# Substitutions in a minibinder against a DUF3617 family protein

The target is a DUF3617 family protein from an Alphaproteobacteria bacterium.

Target sequence: MRKASMYALAGLVGLVTPAIAAPKLSGTYLFSQRTKCPDRDYTLVGNVTFHSKTKMAHSNFCAYSDPNSYACTILDNPYSNDDQSLMMFGETSNVFYAKTHGFATAASFTGANKTTQCIWSGTLTSSEVERARN

Starting binder sequence: DEKLKKIKKKLSAIQQNYINKIVDYVMSGGGGSSDDKKNALFKESKEEFKKELKELREELKKIPKEELKSKEDKELRDQLKKNIDNQLNQL

The two are predicted to dock like this:
Amino acid sequence: MRKASMYALAGLVGLVTPAIAAPKLSGTYLFSQRTKCPDRDYTLVGNVTFHSKTKMAHSNFCAYSDPNSYACTILDNPYSNDDQSLMMFGETSNVFYAKTHGFATAASFTGANKTTQCIWSGTLTSSEVERARN
Amino acid sequence: DEKLKKIKKKLSAIQQNYINKIVDYVMSGGGGSSDDKKNALFKESKEEFKKELKELREELKKIPKEELKSKEDKELRDQLKKNIDNQLNQL
Repeated sequence: MRKASMYALAGLVGLVTPAIAAPKLSGTYLFSQRTKCPDRDYTLVGNVTFHSKTKMAHSNFCAYSDPNSYACTILDNPYSNDDQSLMMFGETSNVFYAKTHGFATAASFTGANKTTQCIWSGTLTSSEVERARN
Repeated sequence: DEKLKKIKKKLSAIQQNYINKIVDYVMSGGGGSSDDKKNALFKESKEEFKKELKELREELKKIPKEELKSKEDKELRDQLKKNIDNQLNQL
């Protein structure tokens, strides 16, 4: 309450920031995530395709504990995002975007779950941008 | 619709549990290329996931699309159905 009172005008300014608050996440991205928990340390590597009309993410990735211990799968999940957060795989992350012409060309994300004591960080890189580099 | 939101939450939970089981499997030294130890433990996790998805699909069928009032709820039902069906077809 007191903090909200101190920032009331700033909150109103935030309410007038329209559709440019979240860059568009659509299309296929190279995906990686490192997750560390007290009993787990693993990496997910693969790709994710965001279908922005349905808000569904289709991912094809492998989970690695080391280069020789991995398993791969395909998963469809709902996702959502705004200018500061990304919900994916049932977890919410803080996100920072790189943009070109209003599209997210890359993103980095981090998060933590206090119940599981897991922390994670990861990246998304647009496949179109990656191909252009090569 | 509250029933659709519950199904959406269950789907997310089922998927998270599947990921956790894959991670547990690889952390125990399983996986890699197509060897036999990878095959057995991974198949068990996949079959459990399939069973849970089929049960959730039956829950979704109990919500006729005709009973949904908003366009958003009808779209969510279609999304959930397509997601579950596609996931099952690829597992």

All structures and binding outcomes here are computational predictions, and none has been measured.

## 1. Y25E + M27R

In binder helix 1, Y25 packs against target A71, and M27 against target R40 and S65. The variant is predicted to bind far less tightly than the parent (the best design so far, here the starting sequence). No reliable binding mode emerges. Both substitutions put charge at packing positions, and R27 may be repelled by target R40.

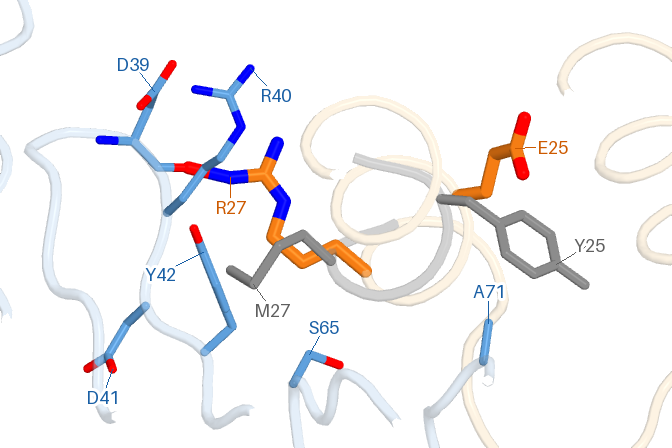
M27R and Y25E near target R40, S65 and A71, with old side chains gray, new ones orange and target residues blue. Each close-up shows one of several predicted models, with close polar atoms joined by dashes; the discussion ignores those that don't recur across predictions.

## 2. Y18M + V23M + D24A + V26I

In helix 1, Y18 hydrogen-bonds to target T73, V23 rests on target R40 and Y42, D24 forms a salt bridge with R40, and V26 lies against target S69, Y70 and A71. The binder is expected to bind much less tightly. Its placement becomes uncertain. Removing the hydroxyl of Y18 and the charge of D24 plausibly contributes.

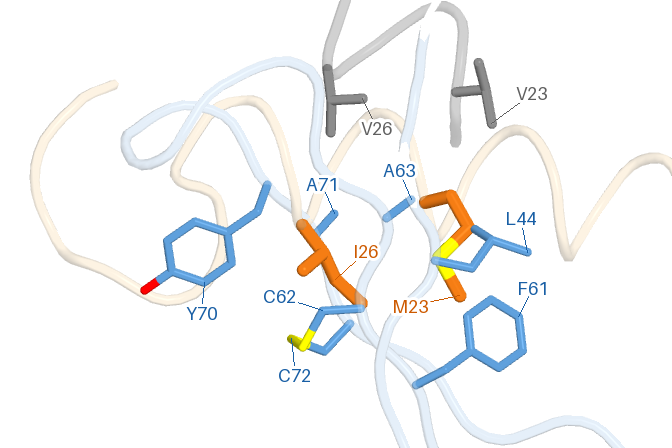
V26I and V23M, overlaid on the parent's pose, near target F61, A63, Y70 and A71.

## 3. Q15N + Y25H + V26A + M27Y

Binder Q15 packs on target L75 and hydrogen-bonds to the D76 backbone, while binder residues 25 to 27 cover target A71, S69, S65 and R40. The variant loses predicted affinity. N15 keeps the glutamine's contacts and Y27 bonds to the target D41 backbone, but H25 only grazes A71. The hydrogen bonds from binder N20 to target R40 and binder G32 to target Y70 disappear, which may outweigh the gains.

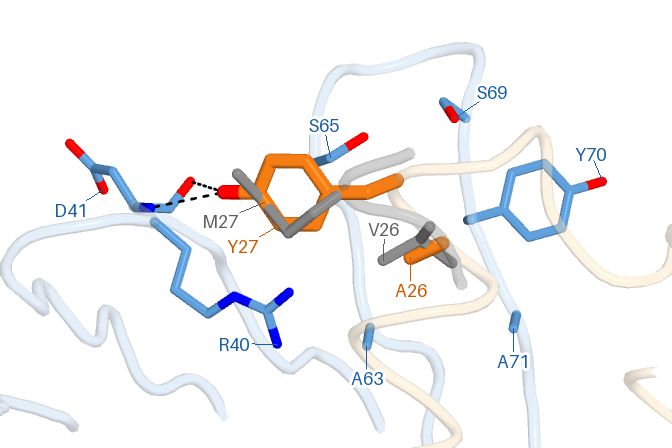
V26A and M27Y near target R40, D41, S65 and Y70.

## 4. Q16L + N20G

In helix 1, Q16 lies loosely beside target F89, G90 and E91, and N20 hydrogen-bonds to target R40. The variant matches the parent in the prediction, and the parent is retained. L16 packs on E91 and binder I19 reaches F89, while G20 scarcely meets R40 and binder Y18 loses its bond to target T73. New packing may offset the lost hydrogen bonds.

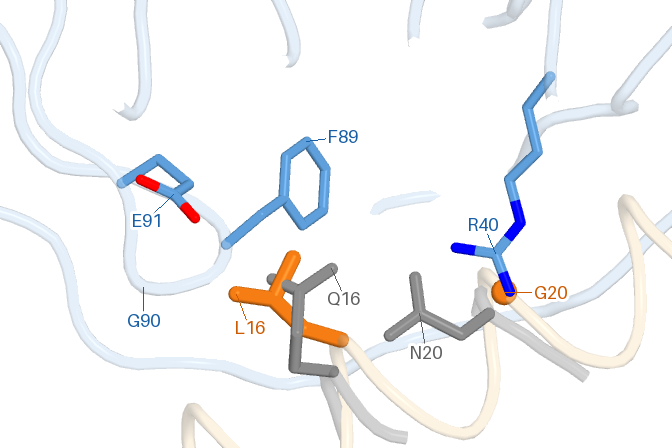
Q16L and N20G near target R40, F89 and E91.

## 5. S12Y + I22V + G29T + N83Y

Binder S12 and G29 are peripheral, I22 packs on target T73, and N83 in helix 3 contacts target M56 and the D76 backbone. The computed result is weaker binding. Y12 and Y83 both reach target P78, but V22 no longer packs on T73, and hydrogen bonds to target R40, S65 and Y70 are lost. Added bulk at one end of the interface may loosen the other.

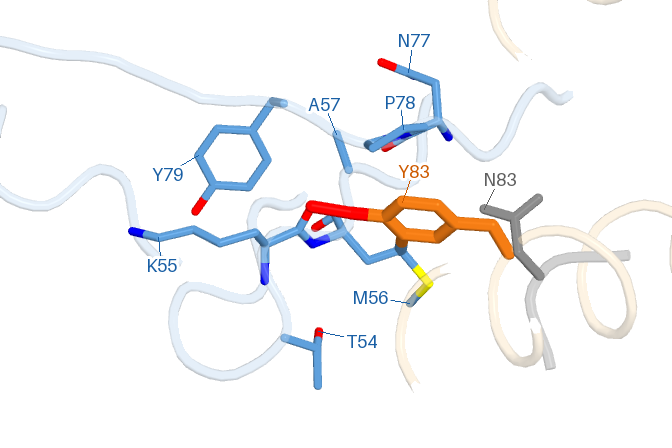
N83Y near target K55, M56, N77 and P78.

## 6. F42R + N83W

F42 in binder helix 2 only brushes target C72, while binder N83 contacts target M56 and D76. The binder ends up with about the same predicted affinity, so neither substitution is kept. R42 bonds to the C72 backbone, and W83 extends over target N77 and P78. Binder F49 leaves target L75 and binder Q79 loses its bond to target T54, possibly cancelling these gains.

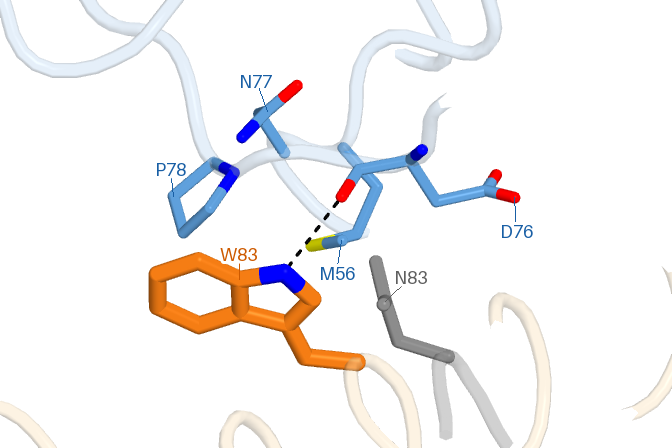
N83W near target M56, D76, N77 and P78.

## 7. I22Y + Q79D

Binder I22 packs on target T73, and Q79 in helix 3 hydrogen-bonds to the target T54 backbone. The modelled complex is far weaker than the parent's. The binder finds no dependable position. Tyrosine may be too large for the space against the target strand, and aspartate cannot donate a hydrogen bond as glutamine can.

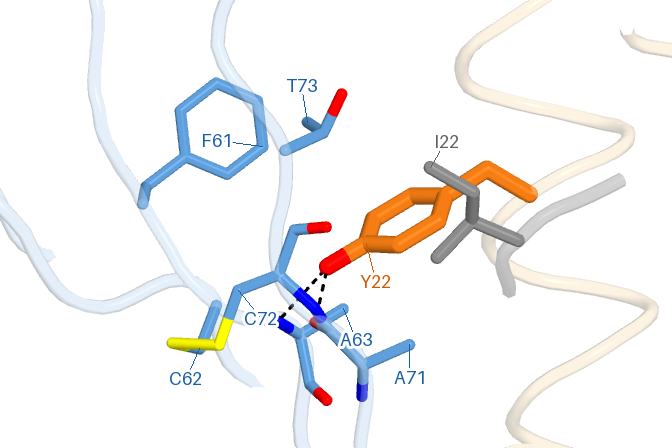
I22Y near target F61, A63, A71 and T73.

## 8. Q15L + V23N + D24N + N86D

Binder Q15 contacts target L75 and D76, V23 and D24 engage target R40, and N86 lies loosely beside D76. Much weaker binding is expected. No contacts can be assigned with confidence. Chemically, N23 makes a packing position polar, N24 removes the charge paired with R40, and D86 brings a like charge toward D76.

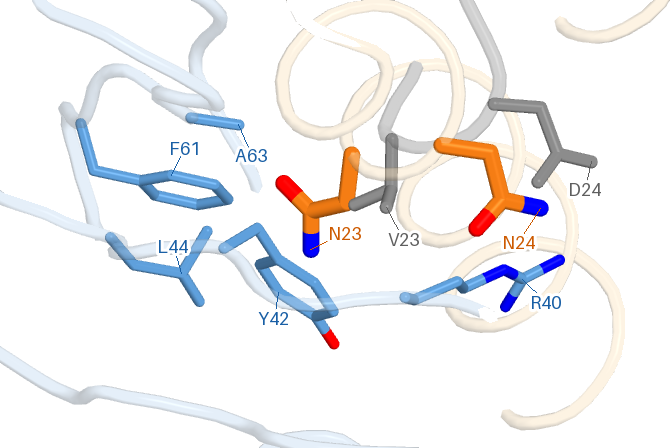
V23N and D24N, overlaid on the parent's pose, near target R40, Y42 and F61.

## 9. Q15I + V23R + F49H + Q90R

Binder Q15 and F49 both pack on target L75, V23 on target R40 and Y42, and Q90 on target I74. The variant suffers a large loss of predicted affinity. The model cannot settle on a complex. R23 would crowd a positive charge against R40, and I15 lacks an amide for hydrogen bonding, though neither effect is isolated.

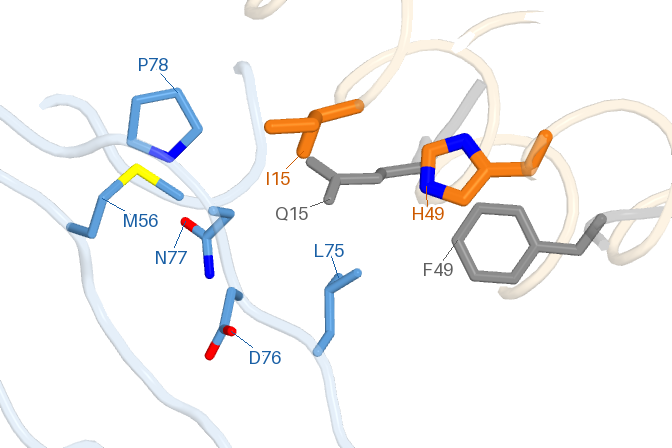
Q15I and F49H near target L75, D76 and N77.

## 10. Y18W + V26I + G29S + G30A

Binder Y18 both packs on and hydrogen-bonds to target T73, V26 lies on target S69 to A71, and loop residues G29 and G30 skim S69. The variant underperforms the parent in the prediction. I26 spreads onto target A63 and Y64, but W18 keeps only the hydrogen bond. Binder N20, Y25 and M27 each lose a contact, suggesting that the larger side chains unseat helix 1.

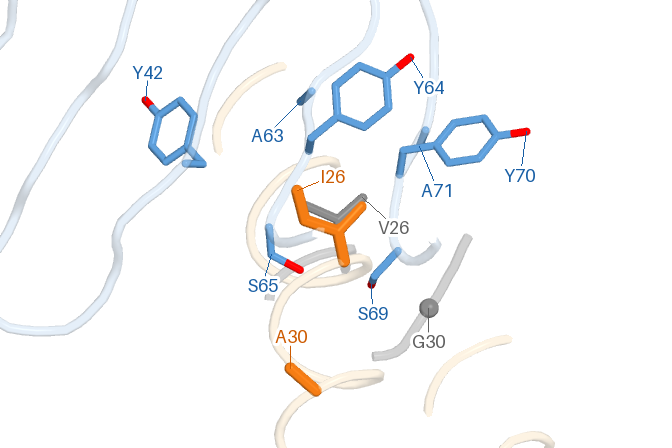
V26I and G30A near target A63, Y64, S65 and S69.

## 11. D24E + G29A + G32A + Q87K

Binder D24 pairs with target R40, G29 is peripheral, and G32 makes a backbone hydrogen bond with target Y70. Q87 in helix 3 bonds to the backbone of target I74 and D76. The prediction is far poorer binding. No trustworthy arrangement is found. Lysine cannot both donate and accept hydrogen bonds as glutamine does, and the alanines may restrict the loop.

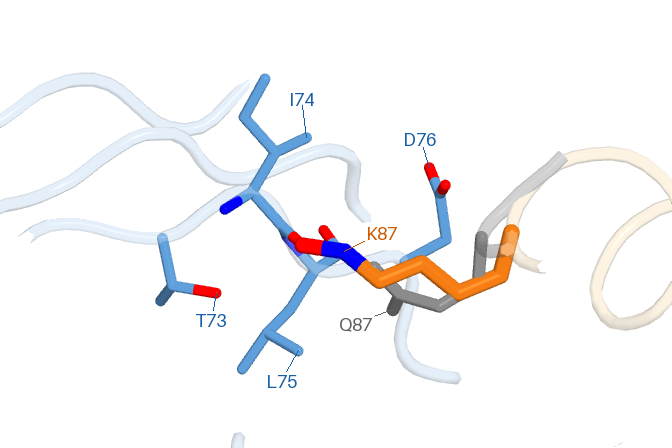
Q87K near target I74, L75 and D76.

## 12. K5E + N20F + K82L + N83Q

Binder K5 and K82 make no stable target contact, N20 hydrogen-bonds to target R40, and N83 contacts target M56 and D76. The binder ends up binding better in the model, and this variant becomes the parent.

F20 packs on target R40, T116 and C118, L82 on target T54 and M56, and Q83 on M56, N77 and P78. E5 stays off the interface. Binder Q15 and Q79 lose their bonds to the target backbone, while Q16 gains one to target E91. New nonpolar packing from helices 1 and 3 is a likely source of the gain, although no single substitution can be credited.

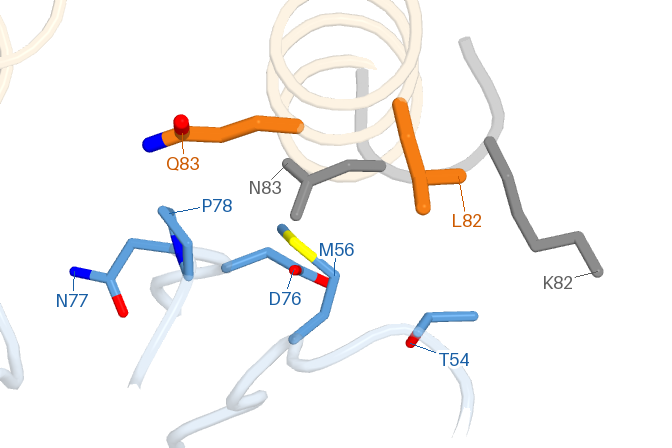
N83Q and K82L near target T54, M56, N77 and P78.

## 13. M27F + F42W

In the new parent, binder M27 packs on target R40 and S65, and binder F42 on target A71. The complex is predicted to be much weaker than the parent's. F27 adds target D41 and Y42, but W42 leaves A71 and binder F20 comes off R40. The bulkier rings may displace existing packing.

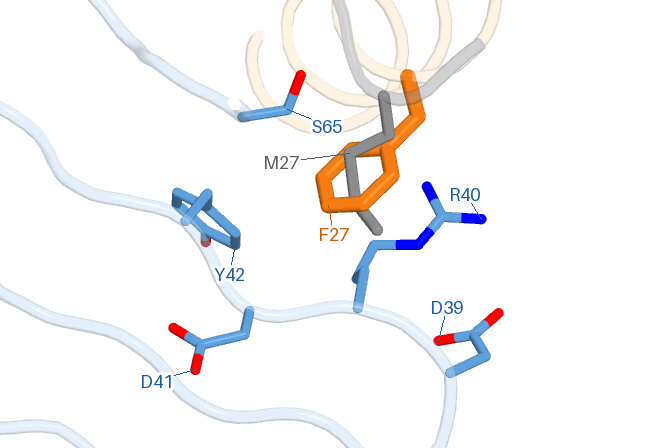
M27F near target R40, D41, Y42 and S65.

## 14. F42L + Q90N

Binder F42 rests on target A71, and Q90 at the end of helix 3 on target H58 and I74. The binder is expected to bind more tightly, and both substitutions are carried forward. L42 preserves the A71 contact with a smaller side chain. N90 stays on H58 and exchanges I74 packing for a hydrogen bond to target D76. That bond may help secure the helix end, although the two substitutions are not tested separately.

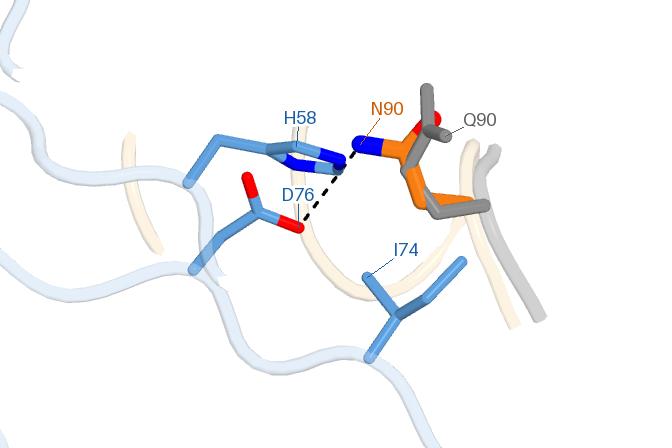
Q90N near target H58, I74 and D76.

## 15. Q15R + F20D + I22F + F49K

Binder Q15 now packs on target L75 and hydrogen-bonds to N77. F20 rests on target R40, I22 on target T73, and F49 is marginally in touch with L75. Predicted affinity falls sharply. The binding mode is unresolved. D20 could in principle pair with R40, but the set removes ring packing, adds bulk at position 22 and places charges near the nonpolar L75.

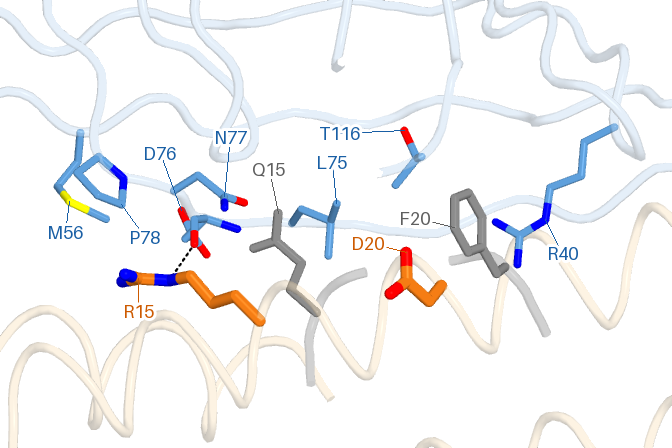
Q15R and F20D near target R40, L75 and N77.

## 16. M27A + G32S

Binder M27 packs on target R40, D41 and S65, while G32 sits loosely by target N68 to Y70. The variant is computed to underperform the parent. S32 packs on Y70 and bonds to its backbone, but A27 retains only slight contact with S65. Binder L42 and N90 also lose packing. Alanine is probably too short to replace methionine here.

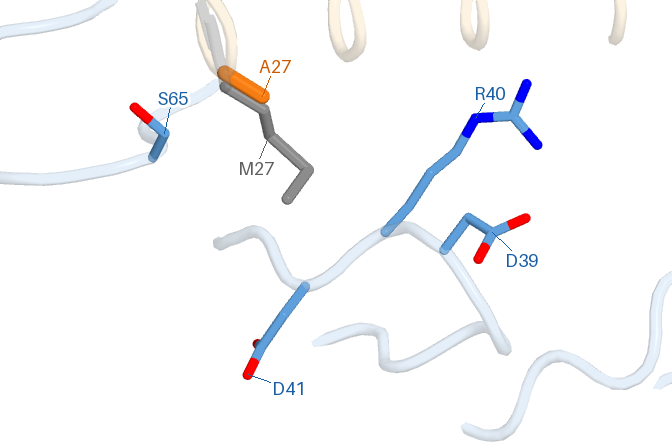
M27A near target R40, D41 and S65.

## 17. S12T + G32D + L76I + N86Q

Binder S12 and L76 have no persistent target contact, G32 skims the target near Y70, and N86 packs on target D76. The prediction is essentially no change, so the parent stays. Q86 adds a hydrogen bond to D76, as does binder Q83, while T12, D32 and I76 contribute little or no contact. The contacts do not explain why the added bonds bring no gain.

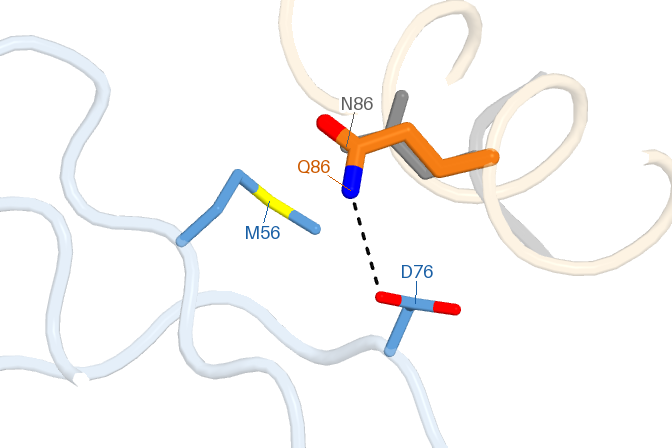
N86Q near target M56 and D76.

## 18. F20N + V23A + M27F + N90E

Binder F20, V23 and M27 all pack on target R40, and N90 hydrogen-bonds to target D76. The binder ends up with far weaker predicted binding. F27 reaches target Y42, but N20 hardly meets R40 and A23 loses Y42. E90 packs on target H58 and I74 without the D76 bond. Thinner packing around R40 and a carboxylate near D76 are both plausible causes.

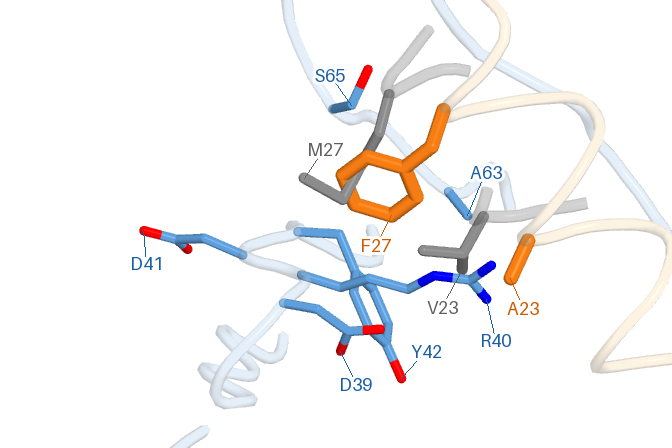
M27F and V23A near target R40, D41, Y42 and S65.

## 19. F20M + G30A + Q79Y + L82A

Binder F20 packs on target R40, G30 is peripheral, Q79 lies on target P78, and L82 covers target T54 and M56. The modelled complex is much weaker than the parent's. M20 still meets R40, and Y79 packs on M56 and P78 and bonds to the target K55 backbone, but A82 loses contact with the target. Giving up the leucine and the phenylalanine ring may cost more than the tyrosine adds.

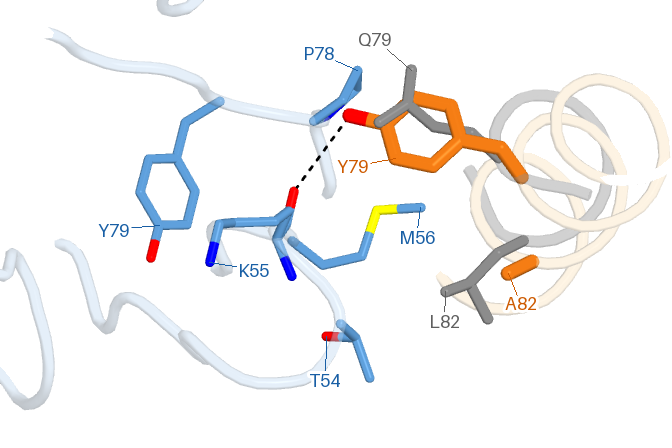
Q79Y and L82A near target T54, K55, M56 and P78.

## Final design and target preferences

The best design is variant 14, which differs from the start by K5E + N20F + F42L + K82L + N83Q + Q90N. It has a confidently modelled interface and is predicted to bind far better than the starting design.

Final binder sequence: DEKLEKIKKKLSAIQQNYIFKIVDYVMSGGGGSSDDKKNALLKESKEEFKKELKELREELKKIPKEELKSKEDKELRDQLKLQIDNQLNNL

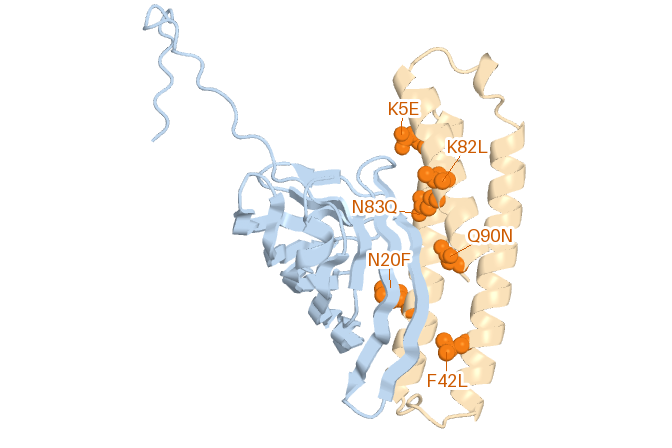
The final complex, with the target pale blue, the binder pale orange and side chains that differ from the start as orange spheres.

Because every variant combines substitutions, preferences at single positions are inferences. In binder helix 1, the predictions favor surrounding target R40 with nonpolar F20, V23 and M27 and pairing its charge with D24. They also favor medium-sized aliphatic residues at 19, 22 and 26 along the target's strands, and side chains that both pack and hydrogen-bond at 15 and 18: glutamine at target L75 and N77, and tyrosine at target T73.

In helix 2, the favored design places L42 on target A71. In helix 3, it uses L82 to cover target T54 and M56, and neutral amides at 79, 83, 86, 87 and 90 along target H58 and I74 to P78. Q87 bonds to the target backbone and N90 to target D76.

The predictions disfavor sets that place positive charge near target R40 or negative charge near target D76, put aromatic rings at binder positions 22 or 27, or trim binder positions 23, 27 or 82 to alanine. Added contacts often bring no predicted gain when established ones are lost.